Nanobody substitutions against a bacterial ArsR family transcriptional regulator

The surface this nanobody covers on its target, a bacterial ArsR family transcriptional regulator, spans a pair of strands and the neighbouring loops and helices. It mixes charged side chains with nonpolar patches. All structures and binding effects described here are computed, and none has been measured.

Target sequence: MDAAEAIAEKADIAADFMSGLANVHRLRILCELAQGERSVTAIIEATGIAQTSVSQHLAKLKKEGIVDFRREHRTLHYFIADPAVVDIMAILYTKFCKA

Starting nanobody sequence: QVQLVESGGGLVQPGGSLRLSCAASGSTTSAYYAGWYRQAPGKQRELVAHIWLNDFTGYADSVKGRFTISRDNAKNTVYLQMNSLKPEDTAVYYCNERRLLDYYDDYGRGSYESSWGQGTQVTVSS

In silico complex, binder last:
């Protein structure tokens, strides 16, 4: 079975995964996390996105397995937990950001 | 079970260099993520540098331009080249690796395993 046929058989799952990424704020959050682990405060400072919106987007991304966190004392350090997301970010960089 | 062993730490003068190694054993799969972290006495463990399977990297601002993370997949080893070392780089350095487990749930979500080494001491002082 070739790759195109395999993807077609999983289209619903693939579409749900892509919808988790299809948001300007979530993409900006993921760009920060691709550079390193970040607290919620650090993400807010880097992106300028409102705190409640950052928290809601992180909760959605965590529920979908895209991000996770490790706890250090009273701080949650978020990171990308799905390597496919980093691959997608690299493709987006190549397509939209390279000259 | 994956086991991570750090090496290459030691005592070095300011401005000196060290190369840390993190060797993985006990697994046939490559880590999709490897990170070097450090913890100074009385401080929280912080991410220093990381590398993804696609070779995308990230660095803490405090080490950019001085530290370089790299990987040799044939040896299952991740390196941290540390140049222009400063006293504030003094810490225990730990490696962390994350690997996908071989299963996914009904929604295509995988799980991962996170493994930590026991650490290697880096001391920068005259």
């Amino acid at each position: 079975m070739d790759a195109a046929e395999a993807i077609a058989e999983k289209a619903d799952i693939a579409a749900d995964f892509m919808s988790g990424l299809a948001n300007v704020h979530r993409l900006r959050i993921l760009c920060e996390l691709a550079q390193g682990e970040r607290s919620v405060t650090a993400i807010i400072e880097a992106t300028g996105i409102a705190q409640t919106s950052v928290s809601q987007h992180l909760a959605k991304l965590k529920k979908e397995g895209i991000v996770d966190f490790r706890r250090e004392h009273r701080t949650l350090h978020y990171f990308i937990a799905d390597p496919a997301v980093v691959d997608i970010m690299a493709i987006l960089y190549t397509k939209f950001c390279k000259a | 079970q994956v086991q991570l062993v750090e090496s290459g730490g030691g005592l070095v003068q300011p401005g000196g260099s060290l190369r840390l190694s993190c060797a993985a054993s006990g697994s046939t799969t490559s880590a999709y993520y490897a990170g070097w972290y450090r913890q100074a006495p009385g401080k929280q463990r912080e991410l220093v540098a990381h590398i993804w399977l696609n070779d995308f990297t990230g660095y803490a601002d405090s080490v950019k331009g001085r530290f370089t993370i790299s990987r040799d997949n044939a040896k299952n080893t991740v390196y941290l080249q540390m140049n222009s070392l400063k006293p504030e780089d003094t810490a225990v350095y730990y490696c962390n690796e994350r690997r996908l487990l071989d299963y996914y749930d009904d929604y295509g979500r995988g799980s991962y395993e996170s493994s930590w080494g026991q650490g290697t001491q880096v001391t920068v002082s005259s």

Residues are numbered sequentially along each chain, not by an antibody scheme. Every substitution is in the binder, and each trial is compared with the parent sequence, the best design up to that point.

Trial 1. F56K puts lysine in place of a CDR2 phenylalanine that rests against target V86. The substitution is predicted to hurt binding severely. The variant cannot be placed reliably on the target, probably because a charged, flexible side chain is a poor partner for valine. F56 stays.

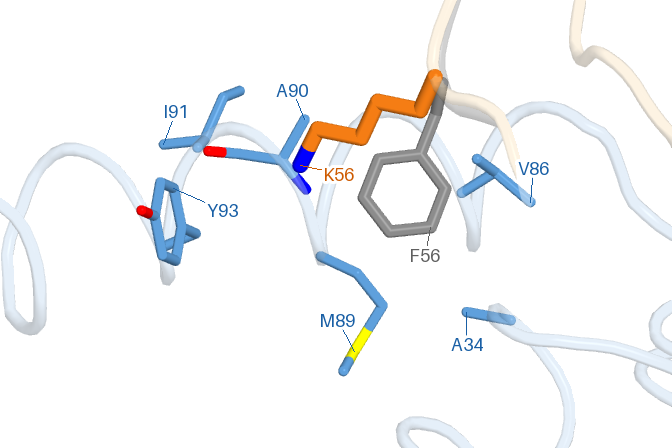
F56K overlaid on the parent's pose, with the old side chain in gray, the new one in orange and target A34, V86, M89, A90, I91 and Y93 in blue. Here and below, any dashes link polar atoms that lie close in one sampled model; a bond that most other predictions lack is treated as absent in the text.

Trial 2. H50S shortens a CDR2 histidine that hydrogen-bonds to the backbone of target A34 and lies against G36. It leaves predicted binding about the same. Serine only grazes target Q35 and G36, and the salt bridge from binder R98 to target E37 disappears. The contacts do not explain why these losses cost so little. The parent sequence keeps H50.

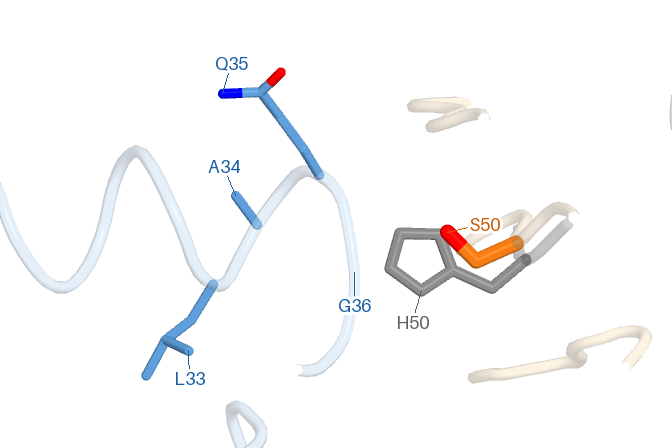
H50S beside target L33, A34, Q35 and G36.

Trial 3. Y32L replaces a CDR1 tyrosine that hydrogen-bonds to the backbone of target A81 and covers A81 and P83. Against the parent sequence, it likely loses on binding by a wide margin. No dependable binding arrangement emerges. Leucine has neither the hydroxyl nor the flat ring, and either loss could matter.

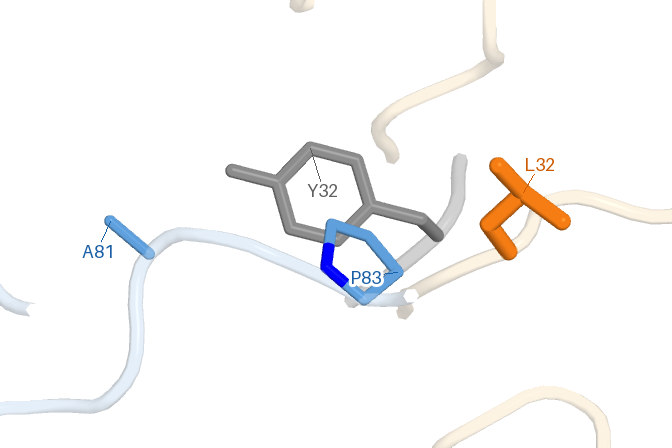
Y32L beside target A81 and P83.

Trial 4. G58R adds a long, charged side chain at a CDR2 glycine that just brushes target Q35. In short, binding is likely much worse. The variant's position on the target is uncertain. Arginine may crowd this spot, or CDR2 may need the backbone freedom of glycine.

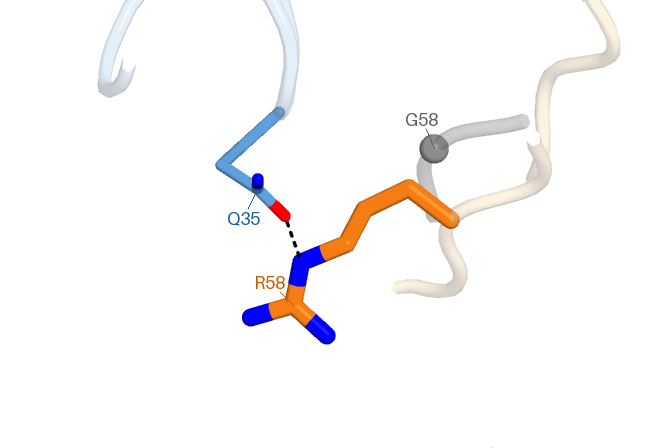
G58R beside target Q35.

Trial 5. W52V and Y112A remove two aromatic side chains. In CDR2, W52 sits against target I80 and V86, while in CDR3, Y112 hydrogen-bonds to target D68 and rests on F79 and A81. After these substitutions, predicted affinity is far lower. The complex is poorly defined. Both smaller residues probably leave nonpolar surface uncovered, but their effects cannot be separated.

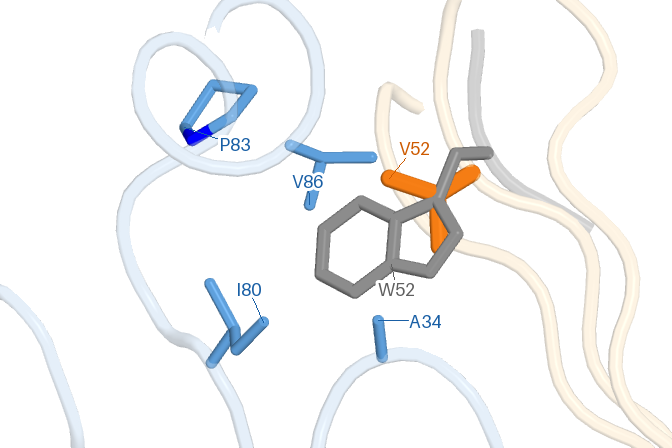
W52V overlaid on the parent's pose, with target A34, I80, P83 and V86.

Trial 6. Y32F removes the hydroxyl from the tyrosine bonded to the backbone of target A81, and Y112E replaces the tyrosine that meets target D68, F79 and A81. When both are introduced, the modelled complex is much weaker. Its contacts cannot be read with confidence. Glutamate may be repelled by D68, although the missing hydroxyl at binder position 32 could also contribute.

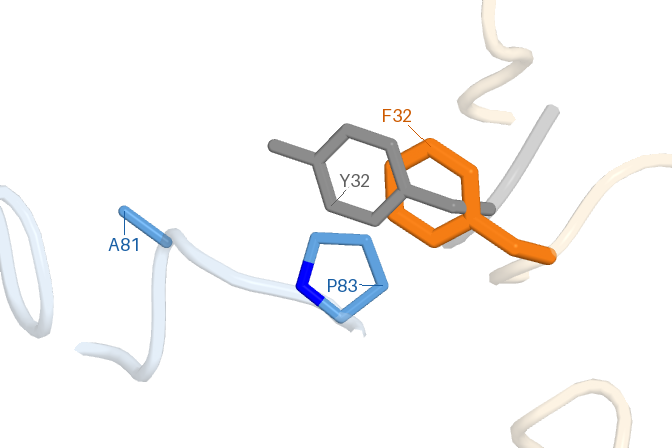
Y32F beside target A81 and P83.

Trial 7. Y104D changes a CDR3 residue with no consistent target contact, and Y112F removes the hydroxyl that bonds to target D68. In the computed evaluation, the pair hurts binding greatly. The binder finds no convincing placement. A ring alone may be insufficient at position 112, or the new aspartate may disturb CDR3 near an acidic part of the target.

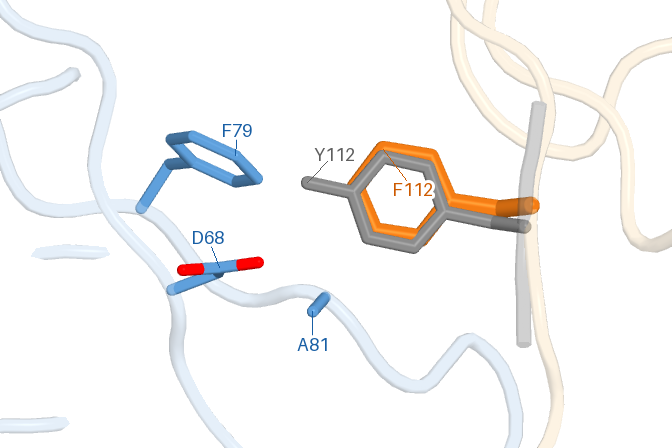
Y112F beside target D68, F79 and A81.

Trial 8. R109F replaces a CDR3 arginine that hydrogen-bonds to the backbone of target K63 and leans on E64. It makes predicted binding weaker. The resulting geometry is unreliable, but phenylalanine cannot donate that hydrogen bond and probably suits the polar surroundings less well. The starting design remains the parent sequence.

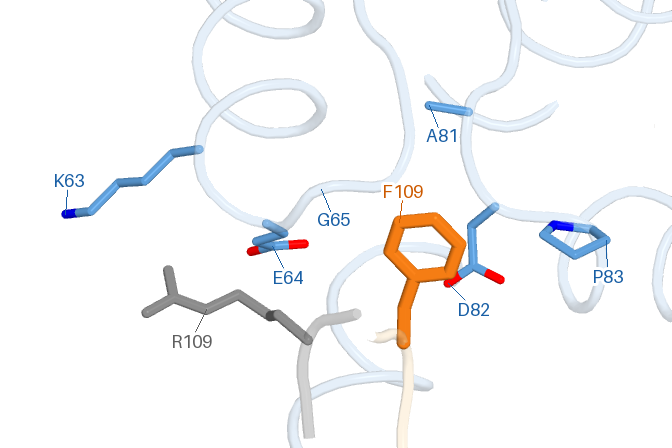
R109F overlaid on the parent's pose, with target K63, E64, G65, A81, D82 and P83.

Trial 9. F56W enlarges the ring beside target V86, and D106Y replaces a CDR3 aspartate that skims target I13. Against the parent sequence, the pair likely wins on binding. W56 now lies against target A34, M89, A90 and Y93, while Y106 settles on I13. The broader indole plausibly covers more of the nonpolar helical surface, and tyrosine offers isoleucine a better partner than a carboxylate does. Neither substitution is tested alone, and both are carried forward.

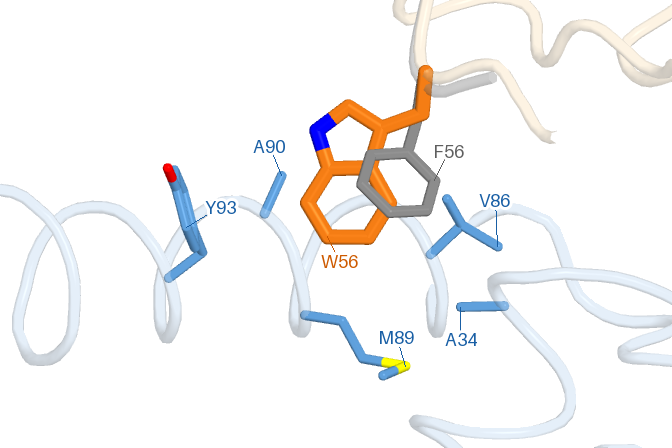
F56W among target A34, V86, M89, A90 and Y93.

Trial 10. N54D puts a negative charge where a CDR2 asparagine hydrogen-bonds to target D87, and Y107A trims a CDR3 tyrosine in light contact with target I13. The short version is that binding is likely far worse. No trustworthy complex results. Repulsion between binder D54 and target D87 is a reasonable explanation, though losing the Y107 ring may also unsettle CDR3. Neither substitution is kept.

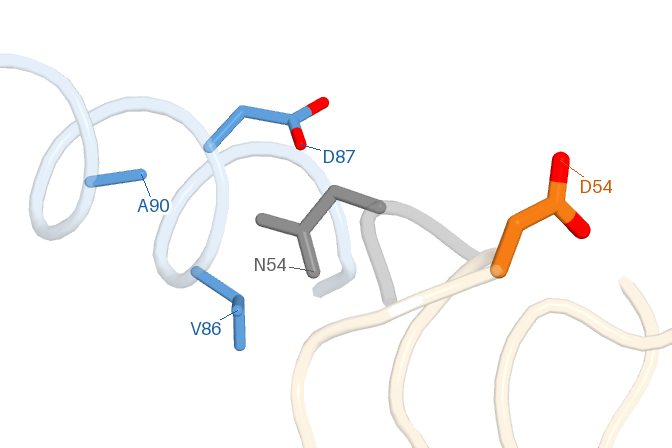
N54D overlaid on the parent's pose, with target V86, D87 and A90.

Trial 11. G110P replaces a CDR3 glycine that has no lasting contact with the target. After this substitution, computed affinity is higher. The proline ring fits against target G65 and D82. It adds contact surface and may also hold the loop nearer its bound shape by restricting the backbone. P110 joins W56 and Y106 in the parent sequence.

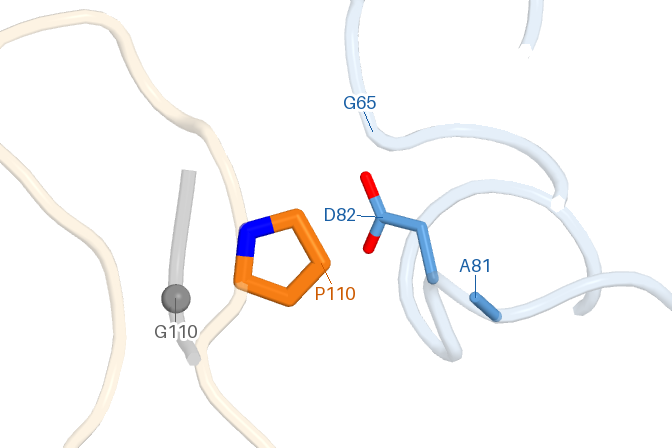
G110P beside target G65, A81 and D82.

Trial 12. W52Y puts a smaller aromatic where tryptophan meets target I80 and V86. When it is introduced, the predicted complex is about as tight as before. Tyrosine keeps the V86 contact but no longer packs against I80, suggesting that a ring over V86 does most of what is needed here. The parent sequence retains W52.

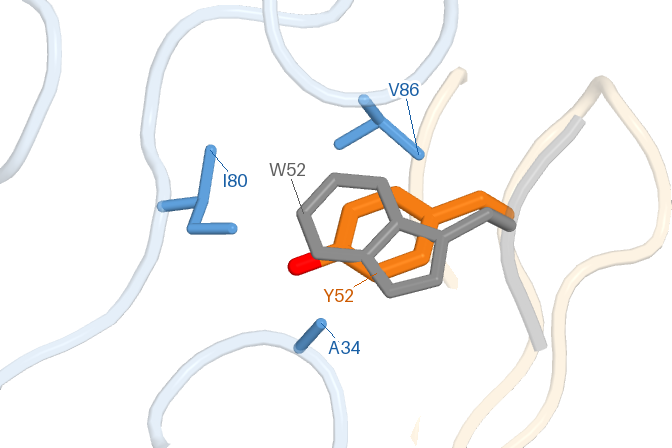
W52Y beside target A34, I80 and V86.

Trial 13. N54Q lengthens an asparagine that now only brushes target V86, D87 and A90, and Y112V replaces the tyrosine that bonds to target D68 and lies over D68, F79 and A81. Evaluated together, they are predicted to hurt binding. Q54 makes no stable contact, and V112 rests only on A81. Elsewhere, binder Y32 moves its backbone hydrogen bond from target A81 to I80, and binder Y37 loses its bond and packing with target E37. Binder W52 gains a hydrogen bond to the backbone of target A34, while binder R45 approaches the similarly charged target R70. These scattered changes suggest that the whole interface shifts.

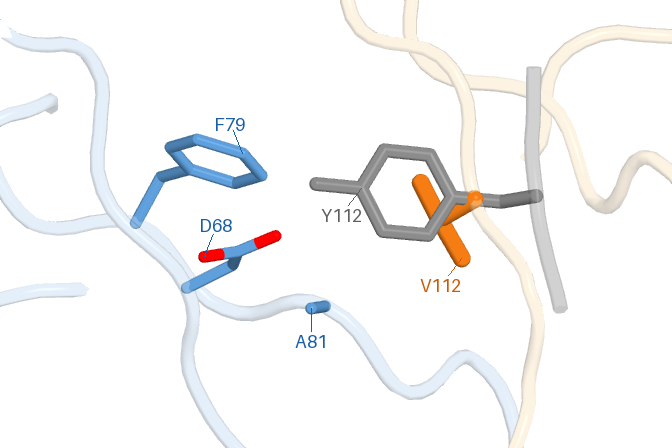
Y112V, made alongside N54Q, beside target D68, F79 and A81.

Trial 14. N54A and Y107N shrink two residues with only marginal contacts, the first near target V86, D87 and A90 and the second near target I13. Together they make expected binding much weaker. A54 still grazes D87 and N107 still grazes I13, but binder Y106 loses its packing against I13. Y107 may help to position its neighbour, although an effect of N54A cannot be excluded.

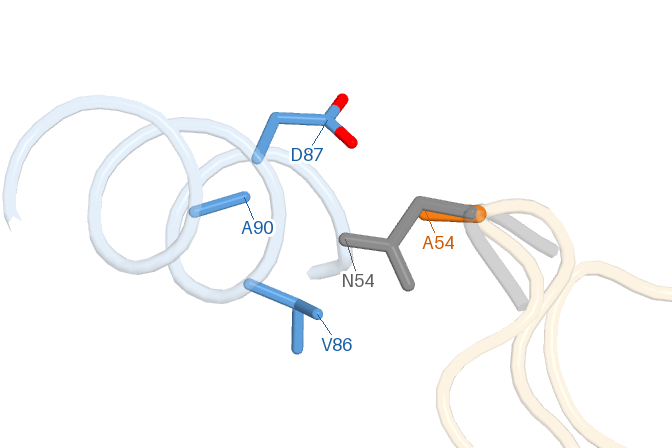
N54A beside target V86, D87 and A90.

Trial 15. Y112V, now alone, removes the hydrogen bond to target D68 and the ring spanning D68, F79 and A81. Against the parent sequence, it likely loses heavily on binding. Valine scarcely reaches A81 and appears too short to do the tyrosine's job. The contacts do not explain why the loss is smaller when N54Q accompanies it.

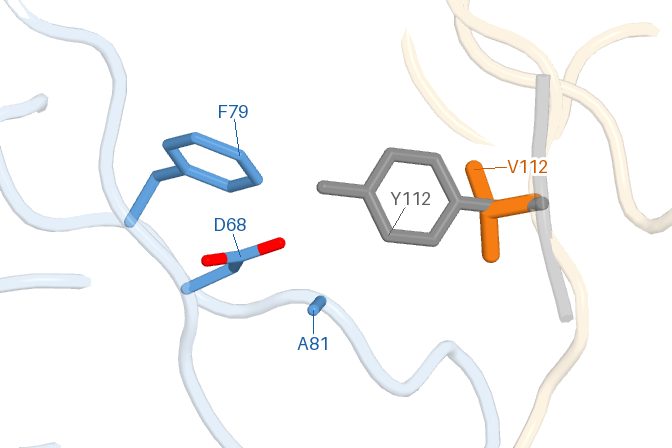
Y112V alone, beside target D68, F79 and A81.

Trial 16. Y112T puts a short, hydroxyl-bearing side chain in place of the same tyrosine over target D68, F79 and A81. In brief, binding is likely worse. Threonine makes only glancing contact with A81, and its hydroxyl presumably sits too close to the binder's backbone to reach D68. Y112 stays.

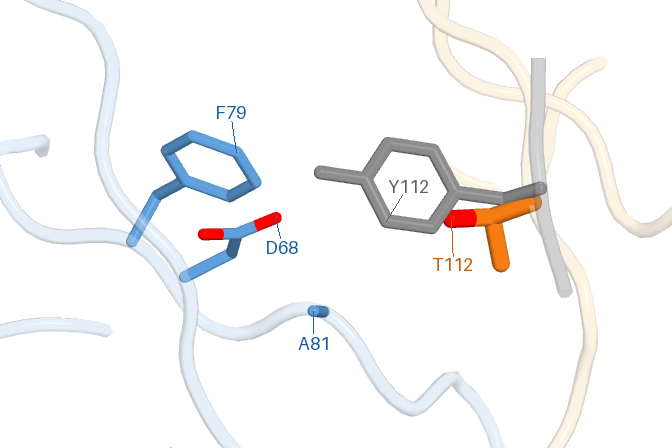
Y112T beside target D68, F79 and A81.

The best design overall comes from trial 11 and carries F56W, D106Y and G110P. It is predicted to bind far better than the starting nanobody, with moderate confidence in the modelled interface.

Final nanobody sequence: QVQLVESGGGLVQPGGSLRLSCAASGSTTSAYYAGWYRQAPGKQRELVAHIWLNDWTGYADSVKGRFTISRDNAKNTVYLQMNSLKPEDTAVYYCNERRLLDYYDYYGRPSYESSWGQGTQVTVSS

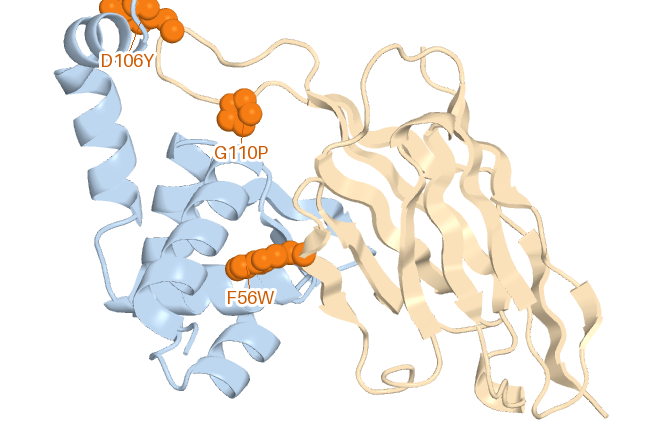
The whole final complex, with the target in pale blue, the binder in pale orange and the side chains from F56W, D106Y and G110P as orange spheres.

Against this target, the predictions favor aromatic side chains over nonpolar patches, with hydrogen bonds alongside. Tyrosine is preferred at binder position 112, where it reaches target D68 and covers F79 and A81, and at position 32, against target A81 and P83. Position 52 accepts tryptophan or tyrosine beside target V86. W56 and Y106 are favored as a pair, the first against target A34, M89, A90 and Y93 and the second against I13. Proline at position 110 helps on its own.

The final model also has binder Y37 and R98 engaging target E37, and the backbone of binder R45 bonding to target R70 and E72, though none of these binder positions is varied. Binder Y104, initially without a steady contact, now hydrogen-bonds to target D82 and the backbone of A84. Binder position 50 tolerates serine.

The predictions disfavor short side chains at binder position 112, leucine at 32, lysine at 56, arginine at 58 and phenylalanine at 109. On the less direct evidence of paired substitutions, they also argue against placing acidic groups near target D68 or D87, and against replacing binder N54 and Y107 together, however light their contacts appear.